Interviewer: What is the target?

Designer: It is cob(I)yrinic acid a,c-diamide adenosyltransferase, or possibly one domain of it. The site is largely nonpolar, with helices and loops presenting phenylalanine, leucine and proline side chains. Every structure and binding outcome here is computed, and none is measured.

Interviewer: The target sequence is MTDITLDQALVVLDAARTKADETGVPSTISVLDAGARTVATVRQDGAPLISVDSSLAKARTAVFFQSPTAALVPAVQPGAPLYTLGDATAEQLTFLAGGRPIVDAQGNVIGAVGSGGGTPDQDDVIAQAAAGALNL

The starting design, an 86-residue minibinder, is SEDDLDLSPNEYQFNLARFIMAFLKYLEKKYGYDGEGYASEEAREEAKKEMYEFNKILRKIHKEYKKNGDKITLSDMKKAFAPHVQ

Modelled complex:
Amino acid sequence: MTDITLDQALVVLDAARTKADETGVPSTISVLDAGARTVATVRQDGAPLISVDSSLAKARTAVFFQSPTAALVPAVQPGAPLYTLGDATAEQLTFLAGGRPIVDAQGNVIGAVGSGGGTPDQDDVIAQAAAGALNL
Amino acid sequence: SEDDLDLSPNEYQFNLARFIMAFLKYLEKKYGYDGEGYASEEAREEAKKEMYEFNKILRKIHKEYKKNGDKITLSDMKKAFAPHVQ
Repeated sequence: MTDITLDQALVVLDAARTKADETGVPSTISVLDAGARTVATVRQDGAPLISVDSSLAKARTAVFFQSPTAALVPAVQPGAPLYTLGDATAEQLTFLAGGRPIVDAQGNVIGAVGSGGGTPDQDDVIAQAAAGALNL
Repeated sequence: SEDDLDLSPNEYQFNLARFIMAFLKYLEKKYGYDGEGYASEEAREEAKKEMYEFNKILRKIHKEYKKNGDKITLSDMKKAFAPHVQ
């Protein structure tokens, strides 16, 4: 399938940075291609160091599951189907809001974006603005 | 068969996620799971049994994957998950 290009990833990152500035939340934003490989990462000045790993893990989770990570949160709660999932995965994943697939006009997932640094809701708003930035 | 070749780590993760999402859709269709609840208390009880069994398969698959040096085939994954993703 088609992977997000670097030029497209830079547009995504610029939109994420703009939204993060608007919310007052210094953030790290990670963009992966459709194969879950890093295309680009931006760490804003003042973003917490943990946001580097969390932004990447959220983007990985979004591209592997082809879903916003916010949509997966109910499934990993106590008593839910995936509560014990952490013991069964080979890679670092994060089931917190802030990860979103990047989708082209044909509905194909061409990559994903993850944002860390704020509350889960703030991170999701940033990731949503980023994922929608290409006007595909 | 391509299914008998060892998966790369990313291929393993993509396939694992695919089986997990299929199971969530199965629970939605069979038991009315909507992320917060089920169609009935009986549905909740039956789904809980299936979740327990599915999670045992996930743990078994991951254990085999790690035991074999981060290697597993799609054929082995399909065999393991077949009872729960019909």

How do they meet?

Designer: The binder's first helix lies across the target's Phe64, Phe65 and Leu82. Its second helix follows the target from Ala80 to Ala90, and the binder loop between those helices reaches the target's Pro81.

Interviewer: The first trial puts valine in place of the binder's Met51. How does that compare with the start?

Designer: It is predicted to outperform it. In the second helix, methionine rests against the target's Ala80 and Pro81, while valine meets Pro81 and Tyr83. The binder's Asn55 also gains contact with the target's Tyr83 and Thr84, including a hydrogen bond to the Thr84 backbone. The shorter side chain may let the helix settle closer. This becomes the best design so far, the base for further edits.

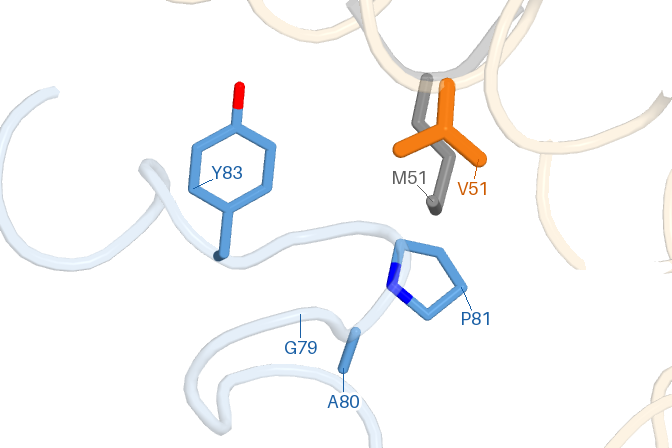
Valine in place of Met51 beside the target's Ala80, Pro81 and Tyr83, with the old side chain gray, the new one orange and target residues blue. Dashes in these pictures mark polar contacts in a single prediction; the text follows the consensus of the predictions, so the two can differ.

Interviewer: Estimate the effect of tryptophan in place of Tyr12, lysine in place of Tyr38 and isoleucine in place of Lys66.

Designer: They likely impair binding severely, and the complex cannot be modelled reliably. Beforehand, the tyrosines only graze the target's Ala88 and Pro81, while Lys66 forms a salt bridge with its Glu91. Isoleucine cannot keep that charge pairing, but any of the edits could be responsible.

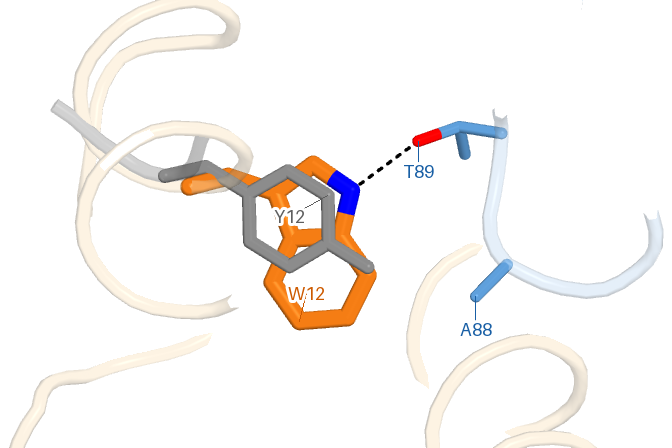
Tryptophan in place of Tyr12, near the target's Ala88 and Thr89.

Interviewer: Are tryptophan in place of Phe14, phenylalanine in place of Met21 and isoleucine in place of Leu58 tolerated?

Designer: No, predicted affinity falls sharply, and the binder's placement is uncertain. Phe14 normally nestles against the target's Gly35, Ala36, Val63 and Phe64, Met21 meets its Phe65, and Leu58 makes only glancing contact. Bulkier rings might crowd the first helix's face, though no edit is isolated.

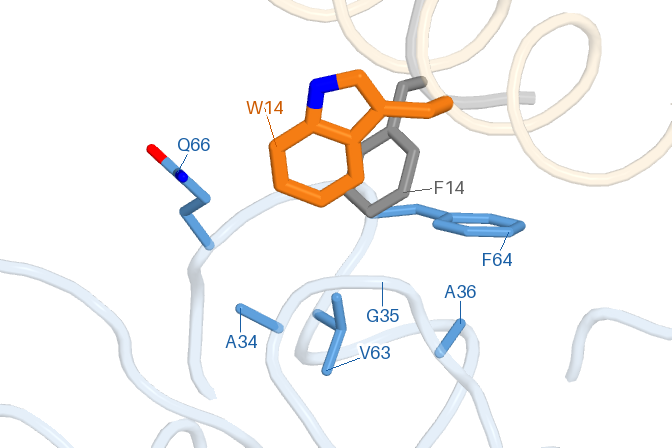
Tryptophan in place of Phe14, by the target's Gly35, Ala36, Val63 and Phe64.

Interviewer: Would lysine in place of His62 strengthen the binder's grip?

Designer: No, predicted binding stays roughly where it is. Histidine, in the second helix, hydrogen-bonds to the target's Ala88 backbone. Lysine bonds to the Asp87 backbone instead and still touches Ala88. The binder's Met21 and Leu58 gain contacts, while its Asn55 loses the target's Tyr83 and Thr84, so the changes may cancel. The edit is not kept.

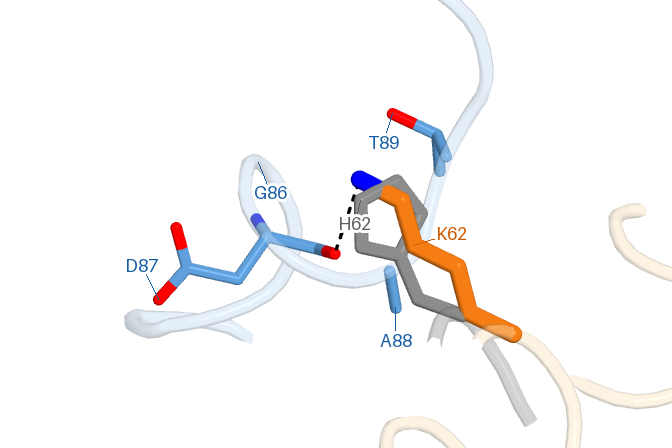
Lysine in place of His62, beside the target's Asp87 and Ala88.

Interviewer: How would the binder fare with methionine in place of Ala17, methionine in place of Leu24 and asparagine in place of His62?

Designer: Far worse, by prediction, with no dependable binding arrangement. Ala17 sits against the target's Phe64 and Phe65, Leu24 against its Pro81 and Leu82, and His62 against its Ala88. Methionine may need more room than alanine's spot offers, but the other edits could matter too.

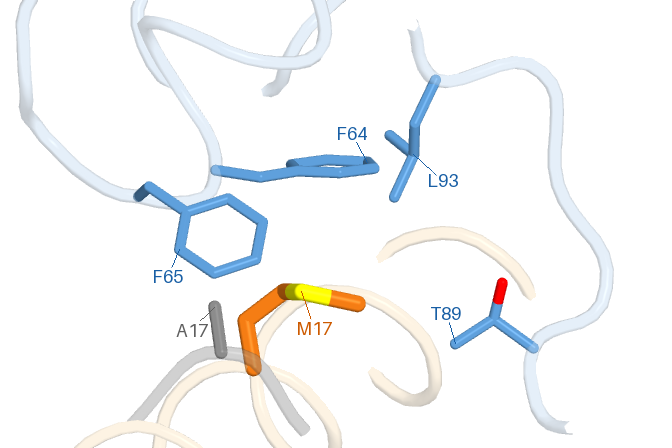
Methionine in place of Ala17, near the target's Phe64, Phe65 and Leu93.

Interviewer: In what direction, if any, would methionine in place of Tyr33 move binding?

Designer: Steeply downward, in the prediction. Both side chains reach from the binder's loop to the target's Pro81. Aromatic rings stack well on proline, so a flexible methionine may be a poor substitute. The binder's Asn55 also loses the target's Tyr83 and Thr84, but that happens with lysine at 62 without a net penalty, so it hardly explains the drop.

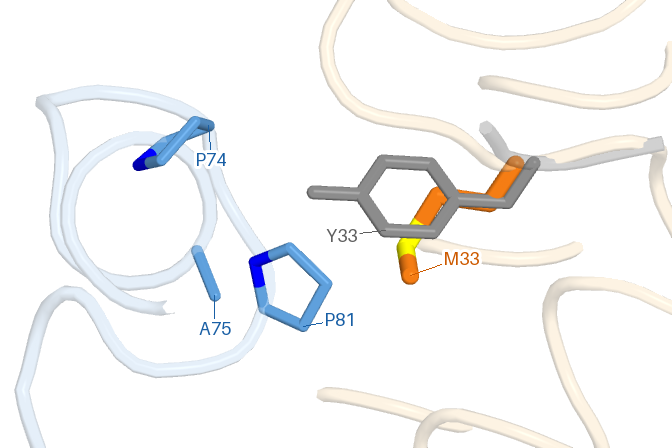
Methionine in place of Tyr33, by the target's Pro74, Ala75 and Pro81.

Interviewer: How does a variant with tyrosine in place of Phe14, methionine in place of Tyr33 and glutamine in place of Asn55 compare with the best design so far?

Designer: It is predicted to fall far short, and its position on the target is unresolved. Asn55 ordinarily hydrogen-bonds to the target's Pro81 and Thr84, which a longer amide might overshoot. But methionine at 33 is already very costly alone, so this says little about the other edits.

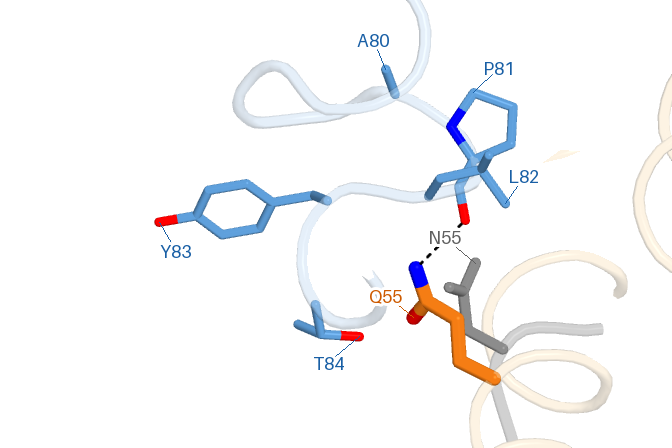
Glutamine in place of Asn55, beside the target's Pro81, Tyr83 and Thr84.

Interviewer: What is your estimate for tyrosine in place of Glu36, histidine in place of Asn55 and lysine in place of His62?

Designer: They likely maintain binding. Tyrosine lies against the target's Pro74, which glutamate only brushes. Histidine keeps the hydrogen bond to the target's Pro81 backbone but trades Tyr83 and Thr84 for Leu82. Lysine bonds to the target's Asp87 and Thr89 backbones. Gains may offset losses, and the set is not kept.

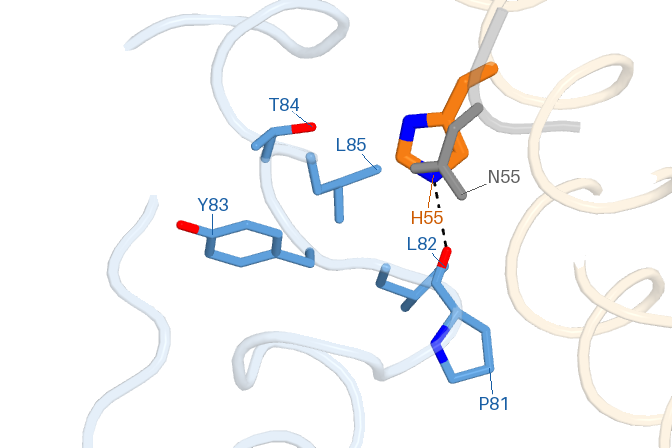
Histidine in place of Asn55, along the target's Pro81, Leu82 and Thr84.

Interviewer: Are lysine in place of Pro9, methionine in place of Gln13 and lysine in place of His62 tolerated?

Designer: Yes, and predicted affinity even improves. In the first helix, Gln13 touches the target's Phe64, while methionine also reaches Glu91 and Leu93, plausibly covering more nonpolar surface. Lys9 grazes the target's Ala90, where proline has no steady contact. Lys62 gives up histidine's backbone hydrogen bond and lightly touches the target's Thr84, Leu85 and Glu91. The binder's Glu36 also settles against the target's Pro74. Lys62 alone is neutral, which points toward the other edits without separating them. All three enter the best design so far.

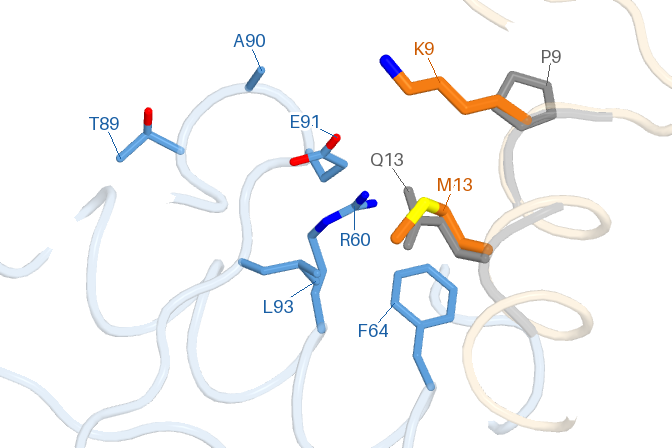
Methionine in place of Gln13 and lysine in place of Pro9, near the target's Phe64, Ala90, Glu91 and Leu93.

Interviewer: Would methionine in place of Phe14 tighten the grip?

Designer: No, it is predicted to weaken it. Methionine keeps the target's Gly35 and Phe64 but loses Ala36 and Val63. A broad, flat ring seems to fill this spot better than a slender chain.

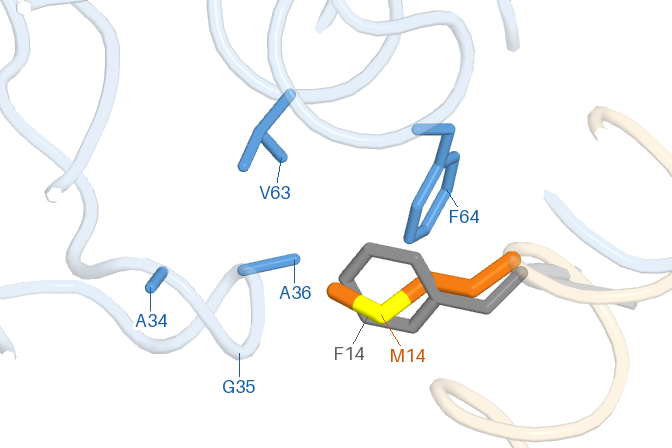
Methionine in place of Phe14, by the target's Gly35, Ala36, Val63 and Phe64.

Interviewer: Would methionine in place of Phe14, histidine in place of Asn55 and valine in place of the binder's Ala80 be better or worse?

Designer: Worse, as modelled. Methionine again loses the target's Ala36 and Val63, and histidine loses its Tyr83 and Thr84. Position 80, in the binder's third helix, has no steady target contact either way. The methionine edit could account for the decline by itself.

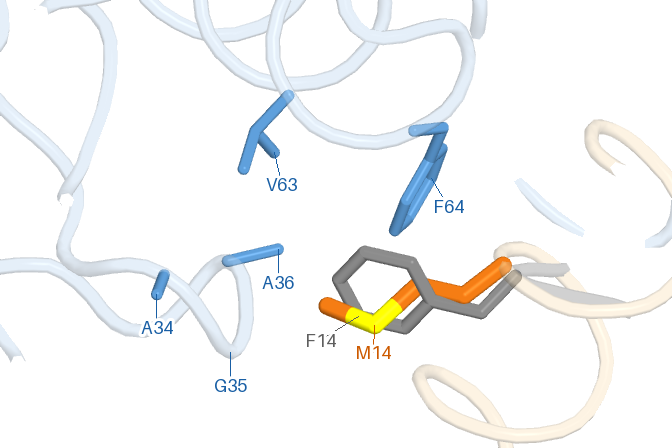
Methionine in place of Phe14, with the target's Gly35, Ala36, Val63 and Phe64.

Interviewer: Which way would alanine in place of Lys62 move binding?

Designer: Downward, according to the prediction. Alanine rests against the target's Ala88, replacing lysine's light contacts, and the binder's Lys9 gains a salt bridge with the target's Glu91. Those contacts don't explain the loss. Since histidine and lysine fare alike, a longer polar side chain may suit this edge.

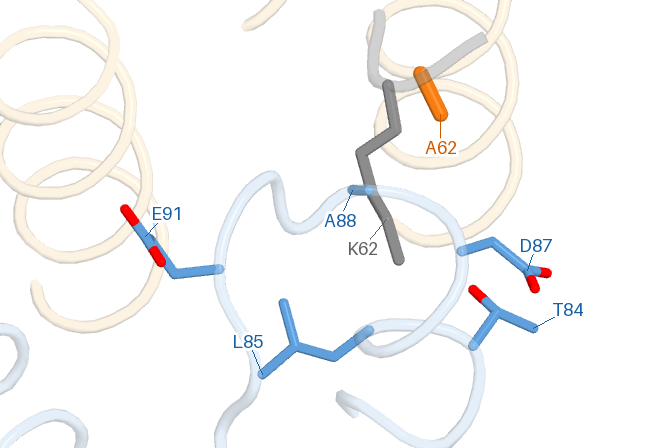
Alanine in place of Lys62, near the target's Thr84, Leu85, Ala88 and Glu91.

Interviewer: How do arginine in place of Phe14, arginine in place of Ala17 and arginine in place of Lys62 compare with the best design so far?

Designer: They fall well short in predicted affinity. Arg14 loses all of phenylalanine's steady contacts. Arg17 hydrogen-bonds to the target's Phe64 backbone and reaches Phe65 and Gln66, while Arg62 lies against its Asp87 and Ala88. Charge on the nonpolar face is a plausible cause, though the edits cannot be separated.

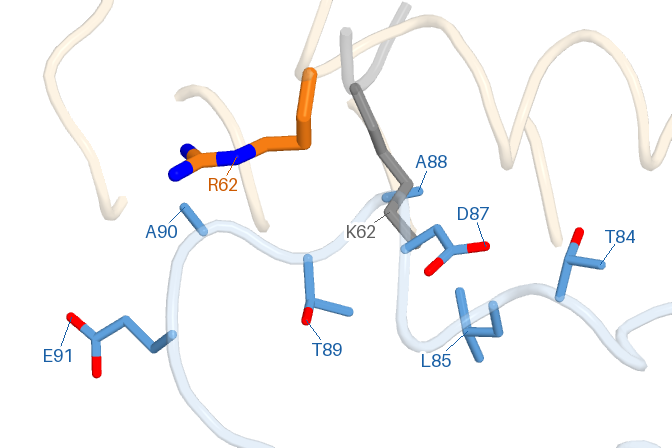
Arginine in place of Lys62, beside the target's Asp87, Ala88 and Glu91.

Interviewer: Estimate the effect of phenylalanine in place of Leu24, isoleucine in place of Val51 and tyrosine in place of Phe54.

Designer: They likely impair binding greatly. Phe24 keeps the target's Pro81 and Leu82 and adds Ala75. Ile51 loses the target's Tyr83, and Tyr54 loses a faint contact with its Leu82. Each edit adds bulk around the same target loop, so together they may crowd it.

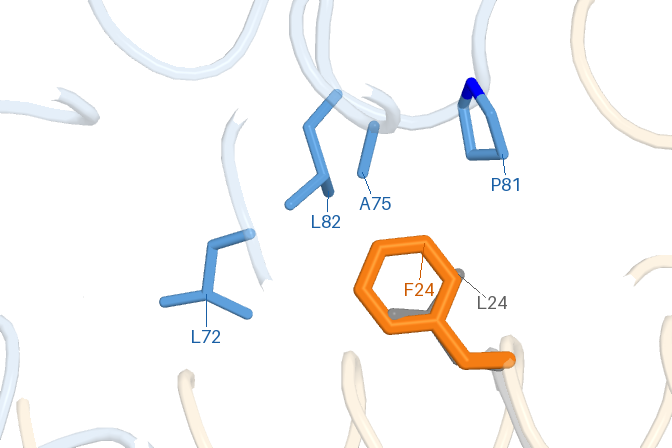
Phenylalanine in place of Leu24, by the target's Ala75, Pro81 and Leu82.

Interviewer: Is alanine in place of the binder's Gly35 tolerated?

Designer: Yes, with predicted affinity about unchanged. The added methyl group meets the target's Pro74, which glycine only skims, but the neighbouring Glu36 in the binder's loop loses that contact. It looks like an even exchange, and glycine stays.

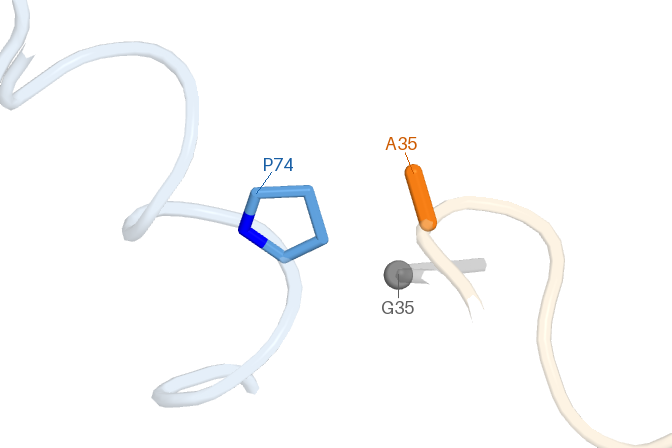
Alanine in place of the binder's Gly35, next to the target's Pro74.

Interviewer: Would valine in place of Ala17, phenylalanine in place of Met21 and valine in place of Leu24 strengthen binding?

Designer: No, the modelled grip is much weaker. Val17 keeps the target's Phe64 and Phe65, but Phe21 loses its Leu72 and Val24 loses its Leu82. The binder's Asn10, Phe14 and Ile20 also shed contacts. The first helix seems to seat less well, although all the replacements are nonpolar.

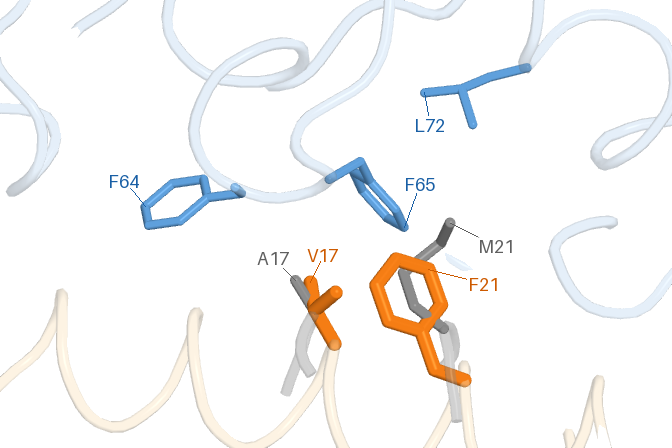
Valine in place of Ala17 and phenylalanine in place of Met21, by the target's Phe64, Phe65 and Leu72.

Interviewer: Would tryptophan in place of Glu36 be better or worse?

Designer: Worse, by prediction. Both side chains lie against the target's Pro74, so the contacts leave the decline unexplained.

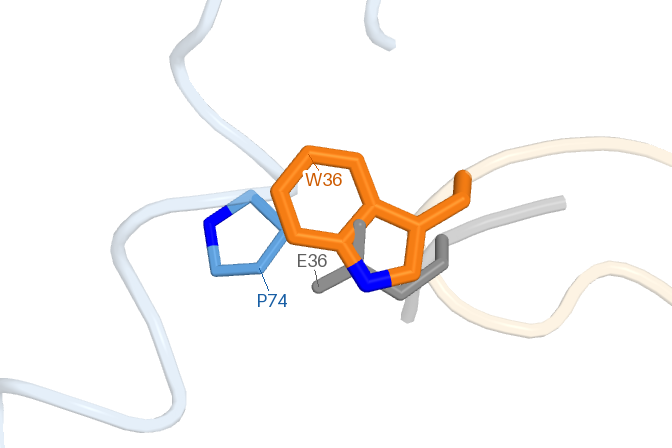
Tryptophan in place of Glu36, beside the target's Pro74.

Interviewer: Which design is best overall?

Designer: The one carrying Lys9, Met13, Val51 and Lys62. It is predicted to bind far better than the start, with a confidently modelled interface.

Its sequence is SEDDLDLSKNEYMFNLARFIMAFLKYLEKKYGYDGEGYASEEAREEAKKEVYEFNKILRKIKKEYKKNGDKITLSDMKKAFAPHVQ

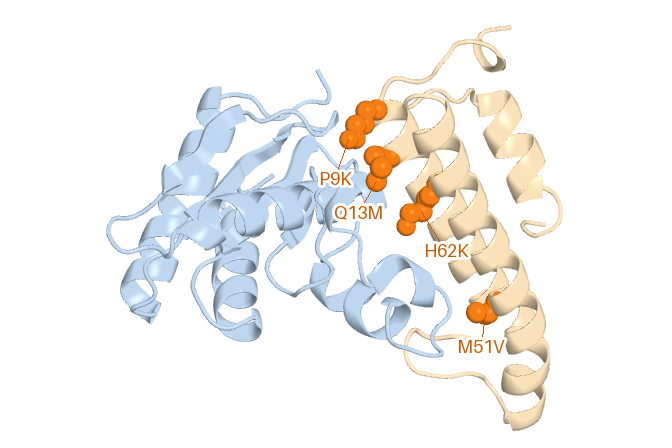
The whole final complex, with the target pale blue, the binder pale orange and side chains that differ from the start as orange spheres.

Interviewer: What does this target want from a binder?

Designer: The predictions favor a closely fitted, nonpolar first helix. Phenylalanine at 14 covers the target's Gly35, Ala36, Val63 and Phe64, and methionine at 13 extends toward its Leu93. Small Ala17, with Ile20, Met21 and Leu24, follows the target's Phe64, Phe65, Leu72 and Leu82, though the evidence for individual choices there is indirect.

Around the target's Pro81, they favor an aromatic tyrosine at 33, a compact valine at 51 and an asparagine at 55 that hydrogen-bonds to the target's backbone. At 62, lysine or histidine looks preferable to alanine.

They argue against methionine at 14 or 33 and tryptophan at 36. On the evidence of combined edits, they also discourage charge or extra bulk in the middle of the first helix's face, and crowding around the target's Pro81.